# Side-chain swaps in a minibinder against a bacterial Gfa-like protein

Target, a bacterial Gfa-like protein: MAETKKYTGGCHCGRFTFEVDTDLGTAISCNCSICTKRGLLLTFATPEQFALKKGQQDELKKYQFNKKVIDHLFCPDCGVEAFGTGKTPDGKTMFAINVRCLEGVDLAALQPRPVDGRSF

Starting binder: SRVNRLQDEVLREVGLNASMGNPFYFLFHLFQLQRRIRARIAAGLSDEEIRRAMIPYSRERKELMRRYRQ

Co-folded model of the target and the binder:
């Protein structure tokens, strides 16, 4: 079982950086349109596991489509979606982390769980 | 993999799939379920023990998703 570690991540140009505590043992590969076009490889973090270190969340550009249930956030300078947000059924904010934007991750070693999201 | 198979068995038993409710809730539940299954495998539990624990958990989450899908 992978251990929880602190990772640094962010957009390409460095305007936004964050730290996240995750084990990376669980990643989801969704084939929906936005996940495919943006190259999203997702894991999730609670607010206790996530800290934006550089930049402010309200400076990120937001895109919502289809039922408006996920805030897809991206850097207005370089266009990269390093993370997005959504709410659980009981109203708590959760972060959807793009694992491709984490430093020091061997992406080839991950075994993402595929999800058929074409109906999303 | 064993994790994915157990996860699919739990989702099938509960009757939960990607088309039900909010896509974010479903993806988040899939993430939580996979983490919980991995932890129990690491603790040495059998497939039956894992299903016995995870089916009620997933059923409760399904009910929350139905209640708040609007």
């Amino acid at each position: 079982m992978a251990e929880t570690k602190k990772y640094t991540g962010g957009c390409h140009c460095g305007r936004f950086t964050f730290e996240v505590d995750t084990d990376l043992g669980t990643a989801i590969s969704c084939n929906c349109s936005i996940c495919t076009k943006r190259g999203l490889l997702l894991t999730f973090a609670t607010p206790e596991q996530f800290a934006l270190k550089k930049g402010q969340q309200d400076e990120l550009k937001k895109y919502q489509f289809n039922k408006k249930v996920i805030d897809h956030l991206f850097c207005p300078d370089c266009g990269v979606e390093a993370f997005g947000t959504g709410k659980t059924p009981d109203g708590k904010t959760m972060f959807a982390i793009n694992v491709r934007c984490l430093e020091g991750v061997d992406l080839a070693a991950l075994q993402p769980r595929p999800v058929d999201g074409r109906s999303f | 993999s064993r994790v994915n198979r157990l996860q699919d068995e739990v989702l099938r038993e509960v009757g939960l799939n990607a088309s039900m409710g909010n896509p974010f809730y479903f993806l988040f539940h899939l993430f939580q379920l996979q983490r919980r299954i991995r932890a129990r495998i690491a603790a040495g539990l059998s497939d039956e023990e894992i299903r016995r624990a995870m089916i009620p958990y997933s059923r409760e989450r399904k009910e929350l998703m139905r209640r708040y899908r609007q």

All structures and effects described here come from computation, and none has been measured in an experiment.

## The middle of helix 2 and the loop before it

Trial 1 swaps binder Asp8 to Arg and Phe28 to Tyr, and predicted binding is reduced. Asp8 forms a salt bridge with target Arg113, so arginine would bring like charges together. Phe28 rests against target Phe44, Thr88 and Met94, a largely nonpolar patch where a hydroxyl may be costly to bury. The variant cannot be placed reliably, and either swap could be responsible.

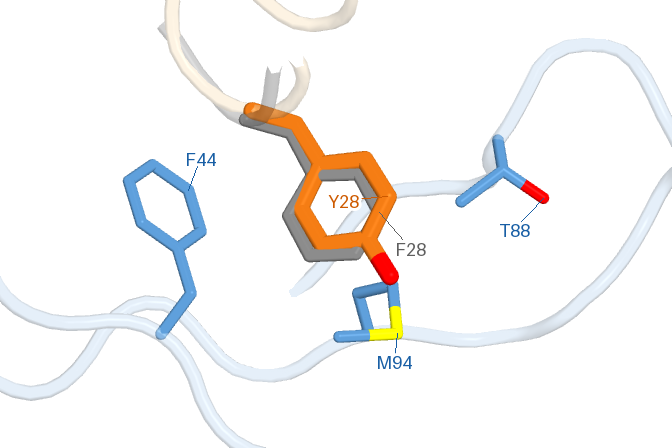
Phe28 to Tyr near target Phe44, Thr88 and Met94, with the old side chain gray, the new one orange and target residues blue. Dashes in these pictures mark polar contacts in a single prediction; a bond that most other predictions lack is treated as absent in the text.

Trial 2, binder Ala18 to Pro with Arg61 to Glu, is predicted to be harmless. Proline keeps alanine's contact with target Phe120, suggesting that this loop tolerates a stiffer residue. Arg61 only grazes target Pro89, so little is given up when glutamate finds no lasting partner. Neither swap is kept.

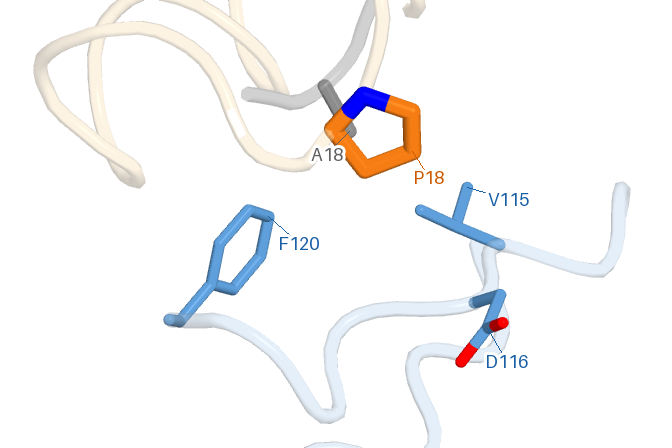
Ala18 to Pro beside target Val115, Asp116 and Phe120.

In trial 3, binder Asn22 to Gly and Phe31 to Gly give a predicted loss. Asn22 touches target Val69, while Phe31 covers target Thr26, Thr43 and Phe44. Glycine removes both side chains and loosens the backbone, which may also destabilize helix 2. No dependable binding arrangement emerges.

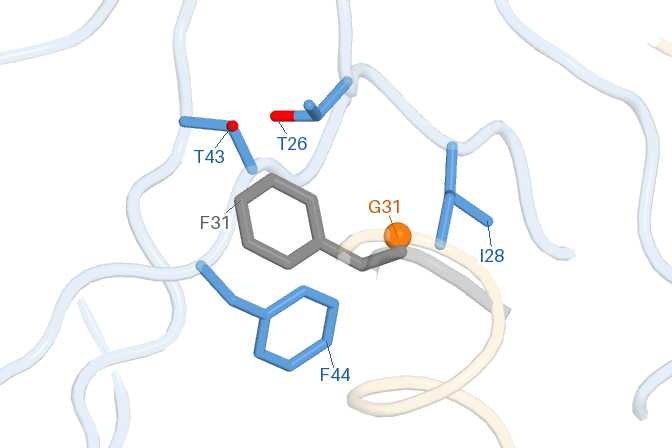
Phe31 to Gly near target Thr26, Ile28, Thr43 and Phe44.

Trial 4 changes binder Ala18 to Gln and Tyr68 to Leu, leaving predicted binding unchanged. Gln18 stays against target Phe120 and adds a hydrogen bond to the backbone of target Asp116, while Leu68 still meets target Pro89. Binder Phe26 gains contact with target Phe120, but binder Leu30 leaves target Ile28 and Arg113. These changes may cancel, and the starting design stands.

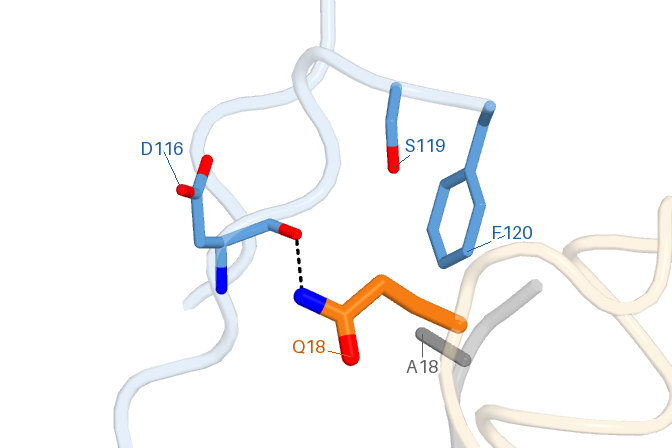
Ala18 to Gln beside target Asp116, Ser119 and Phe120.

Trial 5 pairs binder Asp8 to Met with Phe28 to Tyr, and predicted affinity decreases. Methionine avoids the like charges of trial 1, yet still forfeits the salt bridge to target Arg113, and tyrosine again brings a hydroxyl toward target Phe44 and Met94. The modelled complex is uncertain, and the two possible costs remain entangled.

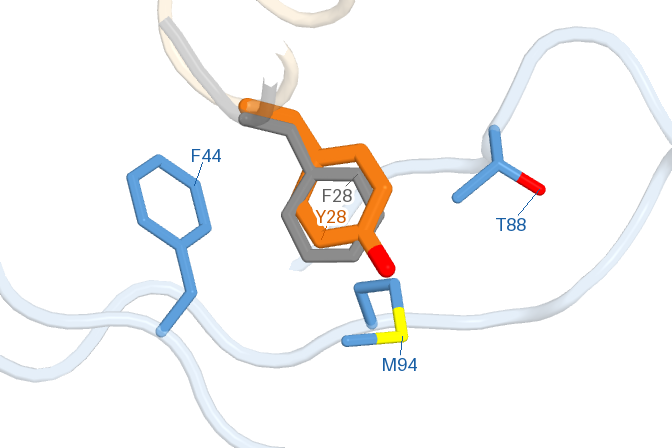
Phe28 to Tyr among target Phe44, Thr88 and Met94.

## The N-terminal edge and the hydrophobic face

Trial 6 swaps binder Asn4 to Trp and Arg61 to Tyr, for a predicted gain. Where asparagine only brushes target Arg113, tryptophan lies along target Pro112, Arg113 and Pro114, and its backbone hydrogen bonds to that arginine. Tyr61 firms up a marginal contact with target Pro89. Aromatic rings stack well against prolines, so both may contribute. This becomes the best design so far.

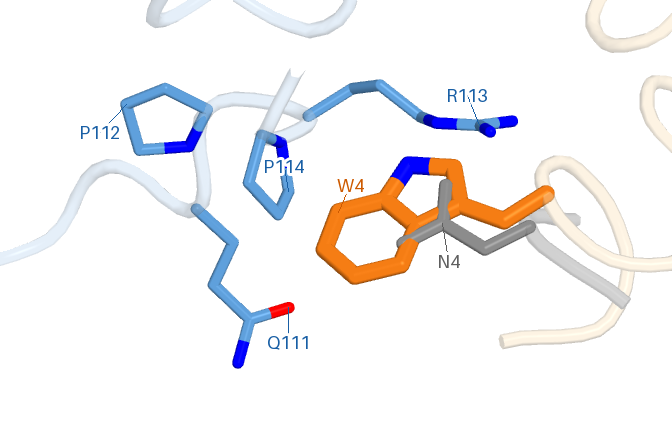
Asn4 to Trp alongside target Gln111, Pro112, Arg113 and Pro114.

Trial 7, binder Leu27 to Phe with Phe28 to Tyr, is predicted to be very harmful. Leu27 sits against target Val115 and Phe120, and its neighbor Phe28 against target Phe44, Thr88 and Met94. Enlarging both may crowd the center of the interface, though there is no trustworthy placement to confirm this.

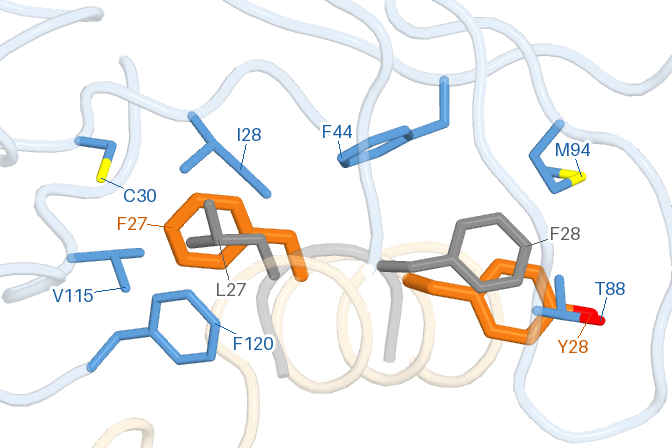
Leu27 to Phe and Phe28 to Tyr, with target Phe44, Met94, Val115 and Phe120.

With binder Pro23 to Glu and Tyr25 to Phe in trial 8, predicted binding is about the same. Glu23 still touches target Phe120. Phe25 retains target Thr88 and Pro89 and adds Val69, suggesting that the ring matters more here than the hydroxyl. Binder Phe24 and Phe26 also pick up contacts, without an overall benefit, so the swaps are dropped.

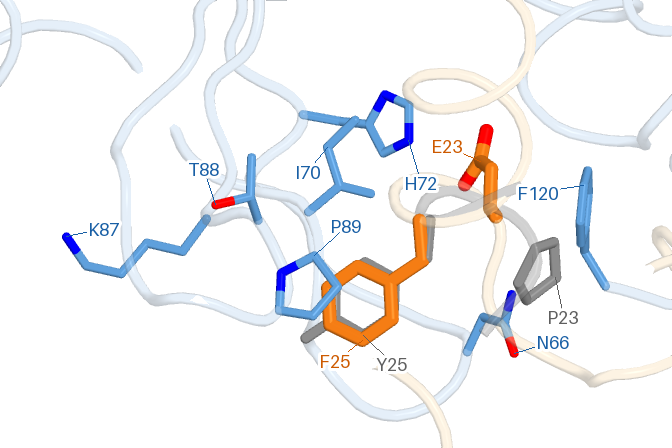
Tyr25 to Phe and Pro23 to Glu near target Lys87, Thr88, Pro89 and Phe120.

Trial 9 changes binder Phe26 to Asn and Phe28 to Leu, which is predicted to impair binding. Position 26 trades a faint contact with target Val115 for one with Phe120, and Leu28 reaches the same target Phe44, Thr88 and Met94 as before. Binder Leu30 exchanges target Arg113 for Val115. The contacts do not clearly explain the loss, although leucine may fill its patch less well than a flat ring.

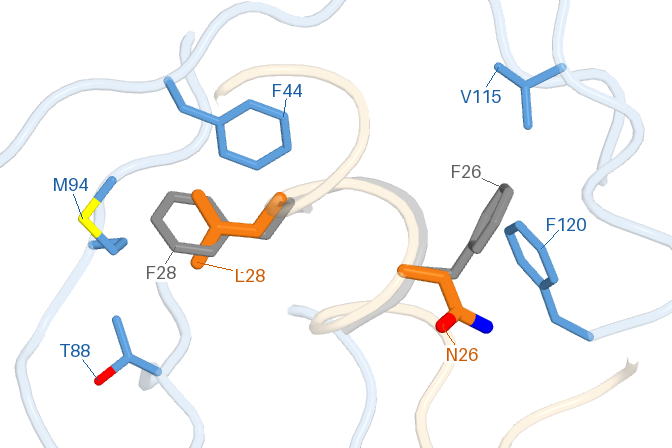
Phe28 to Leu and Phe26 to Asn, with target Phe44, Thr88, Met94, Val115 and Phe120.

In trial 10, binder Leu27 to Tyr and Leu64 to Val are predicted to be harmless. The binder shifts on the target: Tyr27 keeps target Val115, leaves Phe120 and reaches Thr26, Ile28 and Arg113, while Val64 settles against target Asp90. Binder Trp4 loses its packing along target Pro112 to Pro114, perhaps offsetting the new contacts. The trial 6 design stays.

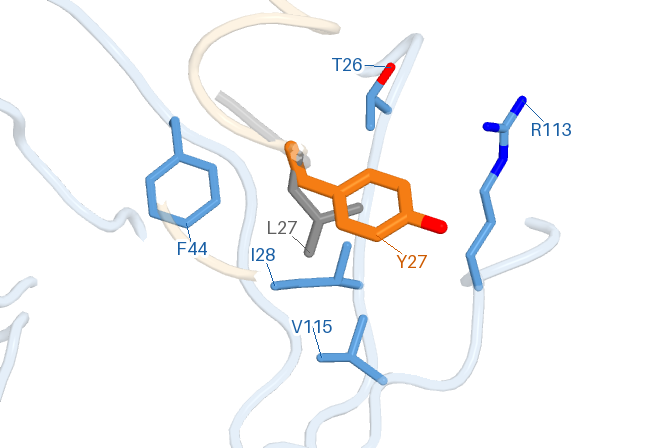
Leu27 to Tyr near target Thr26, Ile28, Arg113 and Val115, with the old binder laid onto the new pose.

Trial 11 combines binder Tyr25 to Phe with Leu30 to Ala, and predicted affinity decreases. The variant has no reliable placement. Since Phe25 is tolerated in trial 8, suspicion falls on Ala30, which is probably too short to replace leucine against target Ile28 and Arg113.

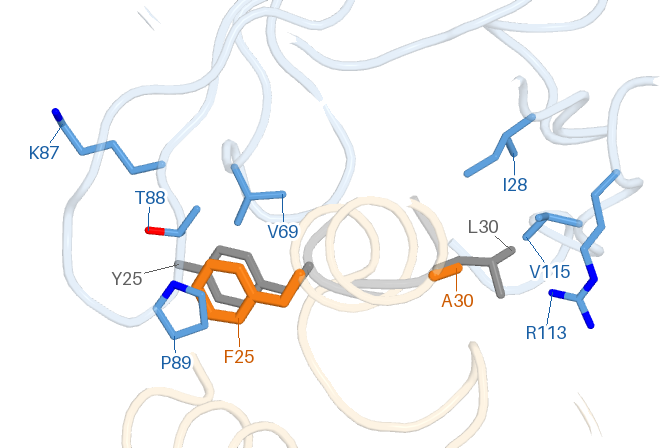
Tyr25 to Phe and Leu30 to Ala, with target Ile28, Thr88, Pro89 and Arg113.

## Around target Thr26, Ile28 and Phe44

Trial 12, binder Ala18 to Thr with Phe31 to Arg, brings a large predicted loss. Position 18, next to target Phe120, has already accepted proline and glutamine. The likelier problem is therefore a charge replacing the ring that covers target Thr26 and Phe44, although the variant's own contacts are uncertain.

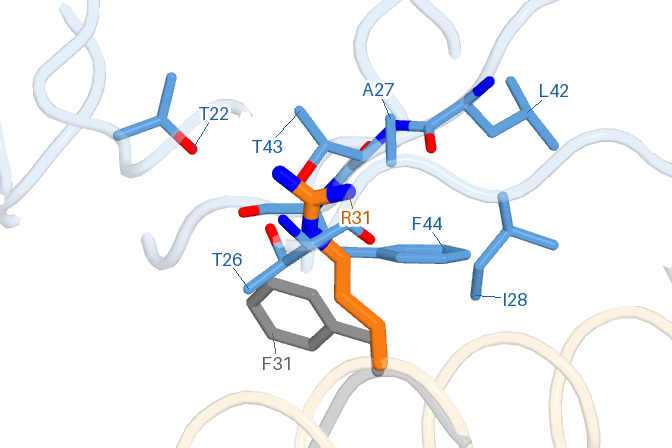
Phe31 to Arg near target Thr26, Ile28 and Phe44, with the variant laid onto the earlier design's pose.

Trial 13 swaps binder Phe31 to Lys and Met65 to Tyr, and predicted binding is sharply reduced. Met65 hardly reaches target Pro89, whereas lysine, like arginine, would have to shed water to sit beside target Phe44. That common burden points to position 31, but neither swap is isolated and no convincing complex is modelled.

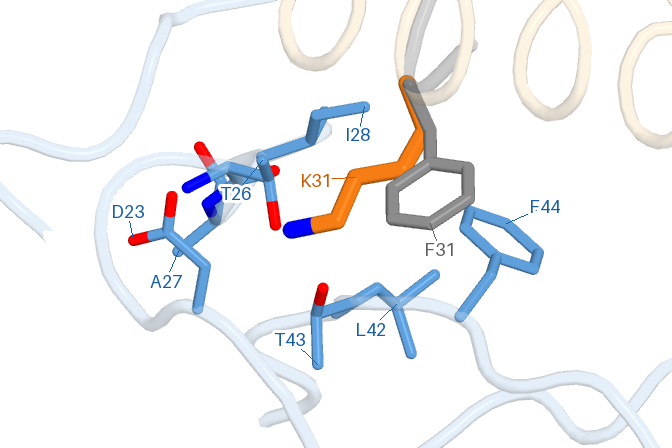
Phe31 to Lys near target Thr26, Ile28 and Phe44, with the variant superposed on the earlier design's pose.

Trial 14, binder Leu27 to Phe with Arg69 to Leu, is predicted to be harmful. Arg69 only skims target Val69, while Leu27 is seated against target Val115 and Phe120. Both Phe27 variants lack a reliable placement, hinting at a poor fit there. Size alone cannot be the reason, since the larger tyrosine is tolerated with a shift in trial 10.

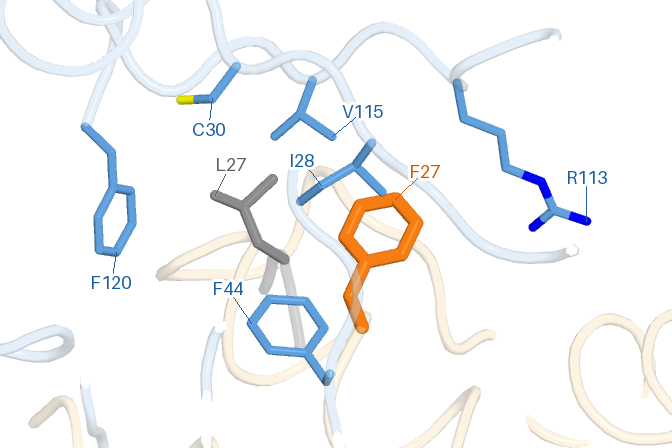
Leu27 to Phe among target Ile28, Phe44, Val115 and Phe120.

In trial 15, binder Gln7 to Glu and Phe31 to Val are predicted to improve binding. Glu7 turns a hydrogen bond with target Arg113 into a salt bridge. Val31 gives up target Thr26 but keeps Phe44, so a compact nonpolar side chain seems sufficient where the glycine and charged variants fare poorly. Among other adjustments, binder Asn22 gains a hydrogen bond to the backbone of target Lys87. The credit cannot be divided, and both swaps carry forward.

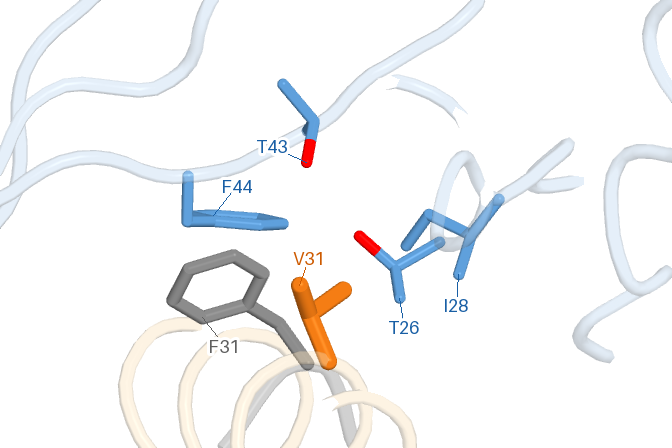
Phe31 to Val beside target Thr26, Ile28, Thr43 and Phe44.

## Along helix 2 and its two ends

Trial 16 changes binder Arg35 to His and Ala43 to Arg, and predicted affinity increases. Arg35 makes a salt bridge with target Asp23 and hydrogen bonds to target Thr22, Thr26, Thr43 and the Phe44 backbone. Histidine only lightly touches this region, and Arg43, like the alanine, has no steady partner. Binder Val31 gains target Ile28 and binder Arg38 gains target Ala2, but the contacts offer no clear explanation. Both swaps join the best design so far.

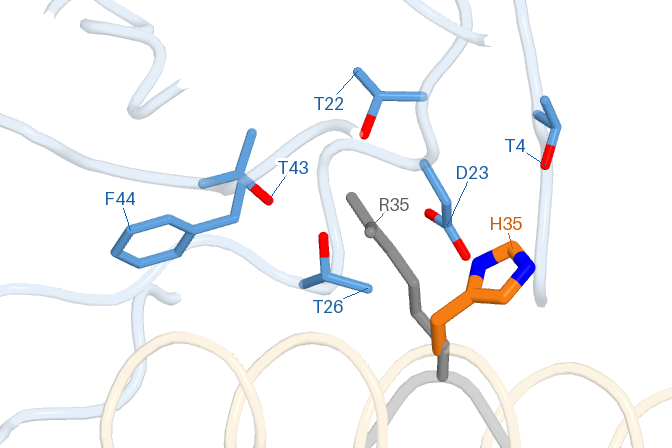
Arg35 to His near target Thr22, Asp23, Thr26, Thr43 and Phe44.

Trial 17, binder Phe24 to Tyr with Ile41 to Arg, is predicted to be helpful. Phe24 touches target Phe44, Val69, Ile70 and Gly86, of which tyrosine keeps only Ile70, and binder Glu7 loses its salt bridge to target Arg113. Position 41 has no lasting target contact before or after. Again the contacts do not account for the result. Both swaps are kept.

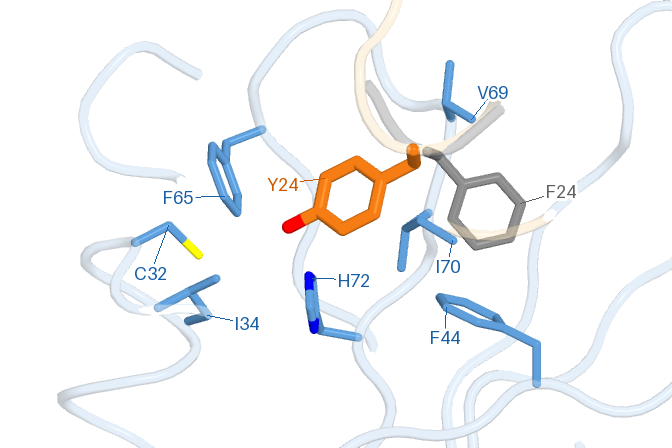
Phe24 to Tyr among target Phe44, Phe65, Val69, Ile70 and His72.

Trial 18 swaps binder Leu30 to Asp and Met65 to Ile, giving a large predicted loss. Asp30 replaces leucine's nonpolar contact with target Arg113 by a salt bridge, but binder Trp4 comes away from target Pro112, Arg113 and Pro114. Ile65 loses only a faint contact with target Pro89. Plausibly the salt bridge cannot repay the cost of putting a charge, and a poor helix former, into the hydrophobic face.

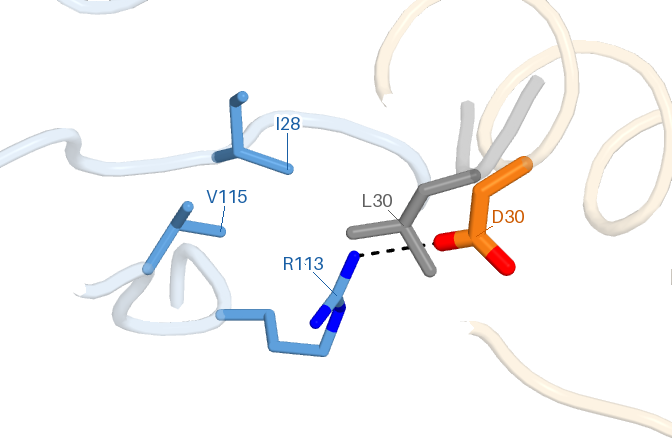
Leu30 to Asp beside target Ile28, Arg113 and Val115.

## The whole interface

The best design overall comes from trial 17, with predicted binding greatly improved over the start. It carries Asn4 to Trp, Gln7 to Glu, Phe24 to Tyr, Phe31 to Val, Arg35 to His, Ile41 to Arg, Ala43 to Arg and Arg61 to Tyr.

Final binder: SRVWRLEDEVLREVGLNASMGNPYYFLFHLVQLQHRIRARRARGLSDEEIRRAMIPYSREYKELMRRYRQ

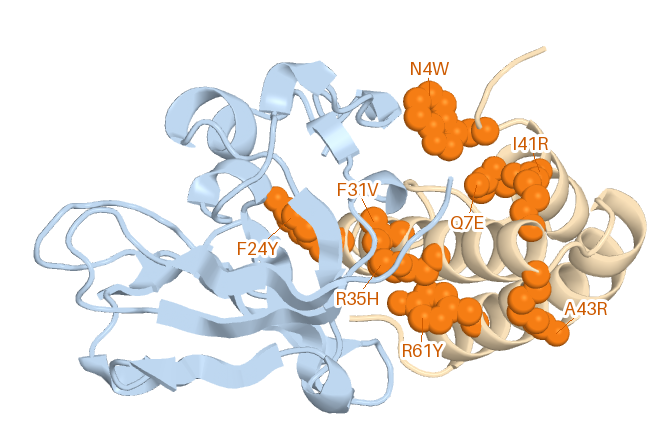
The final complex, with the target pale blue, the binder pale orange and side chains that differ from the start as orange spheres.

The predictions favor a nonpolar center on binder helix 2: Leu27 against target Ile28, Phe44, Val115 and Phe120, Phe28 against target Phe44, Thr88 and Met94, Leu30 along target Arg113, and Val31 against target Ile28, Thr43 and Phe44. Around it they favor aromatic rings, with binder Trp4 along target Pro112 to Pro114, binder Tyr24 at target Ile70, and binder Tyr25 and Tyr61 at target Pro89.

Polar residues suit the edges. In the final model, binder Asp8 pairs with target Arg113 and binder Arg38 with target Asp23, while binder Gln34 and His35 hydrogen bond to target Thr26. Binder position 18 accepts varied side chains.

Because the swaps come in pairs, blame at any one position is an inference. Still, the predictions argue against glycine or a positive charge at binder position 31, alanine or aspartate at 30, tyrosine or leucine at 28, phenylalanine at 27, and removing the acid at 8. They favor keeping the center nonpolar even where a charged residue could form a new salt bridge.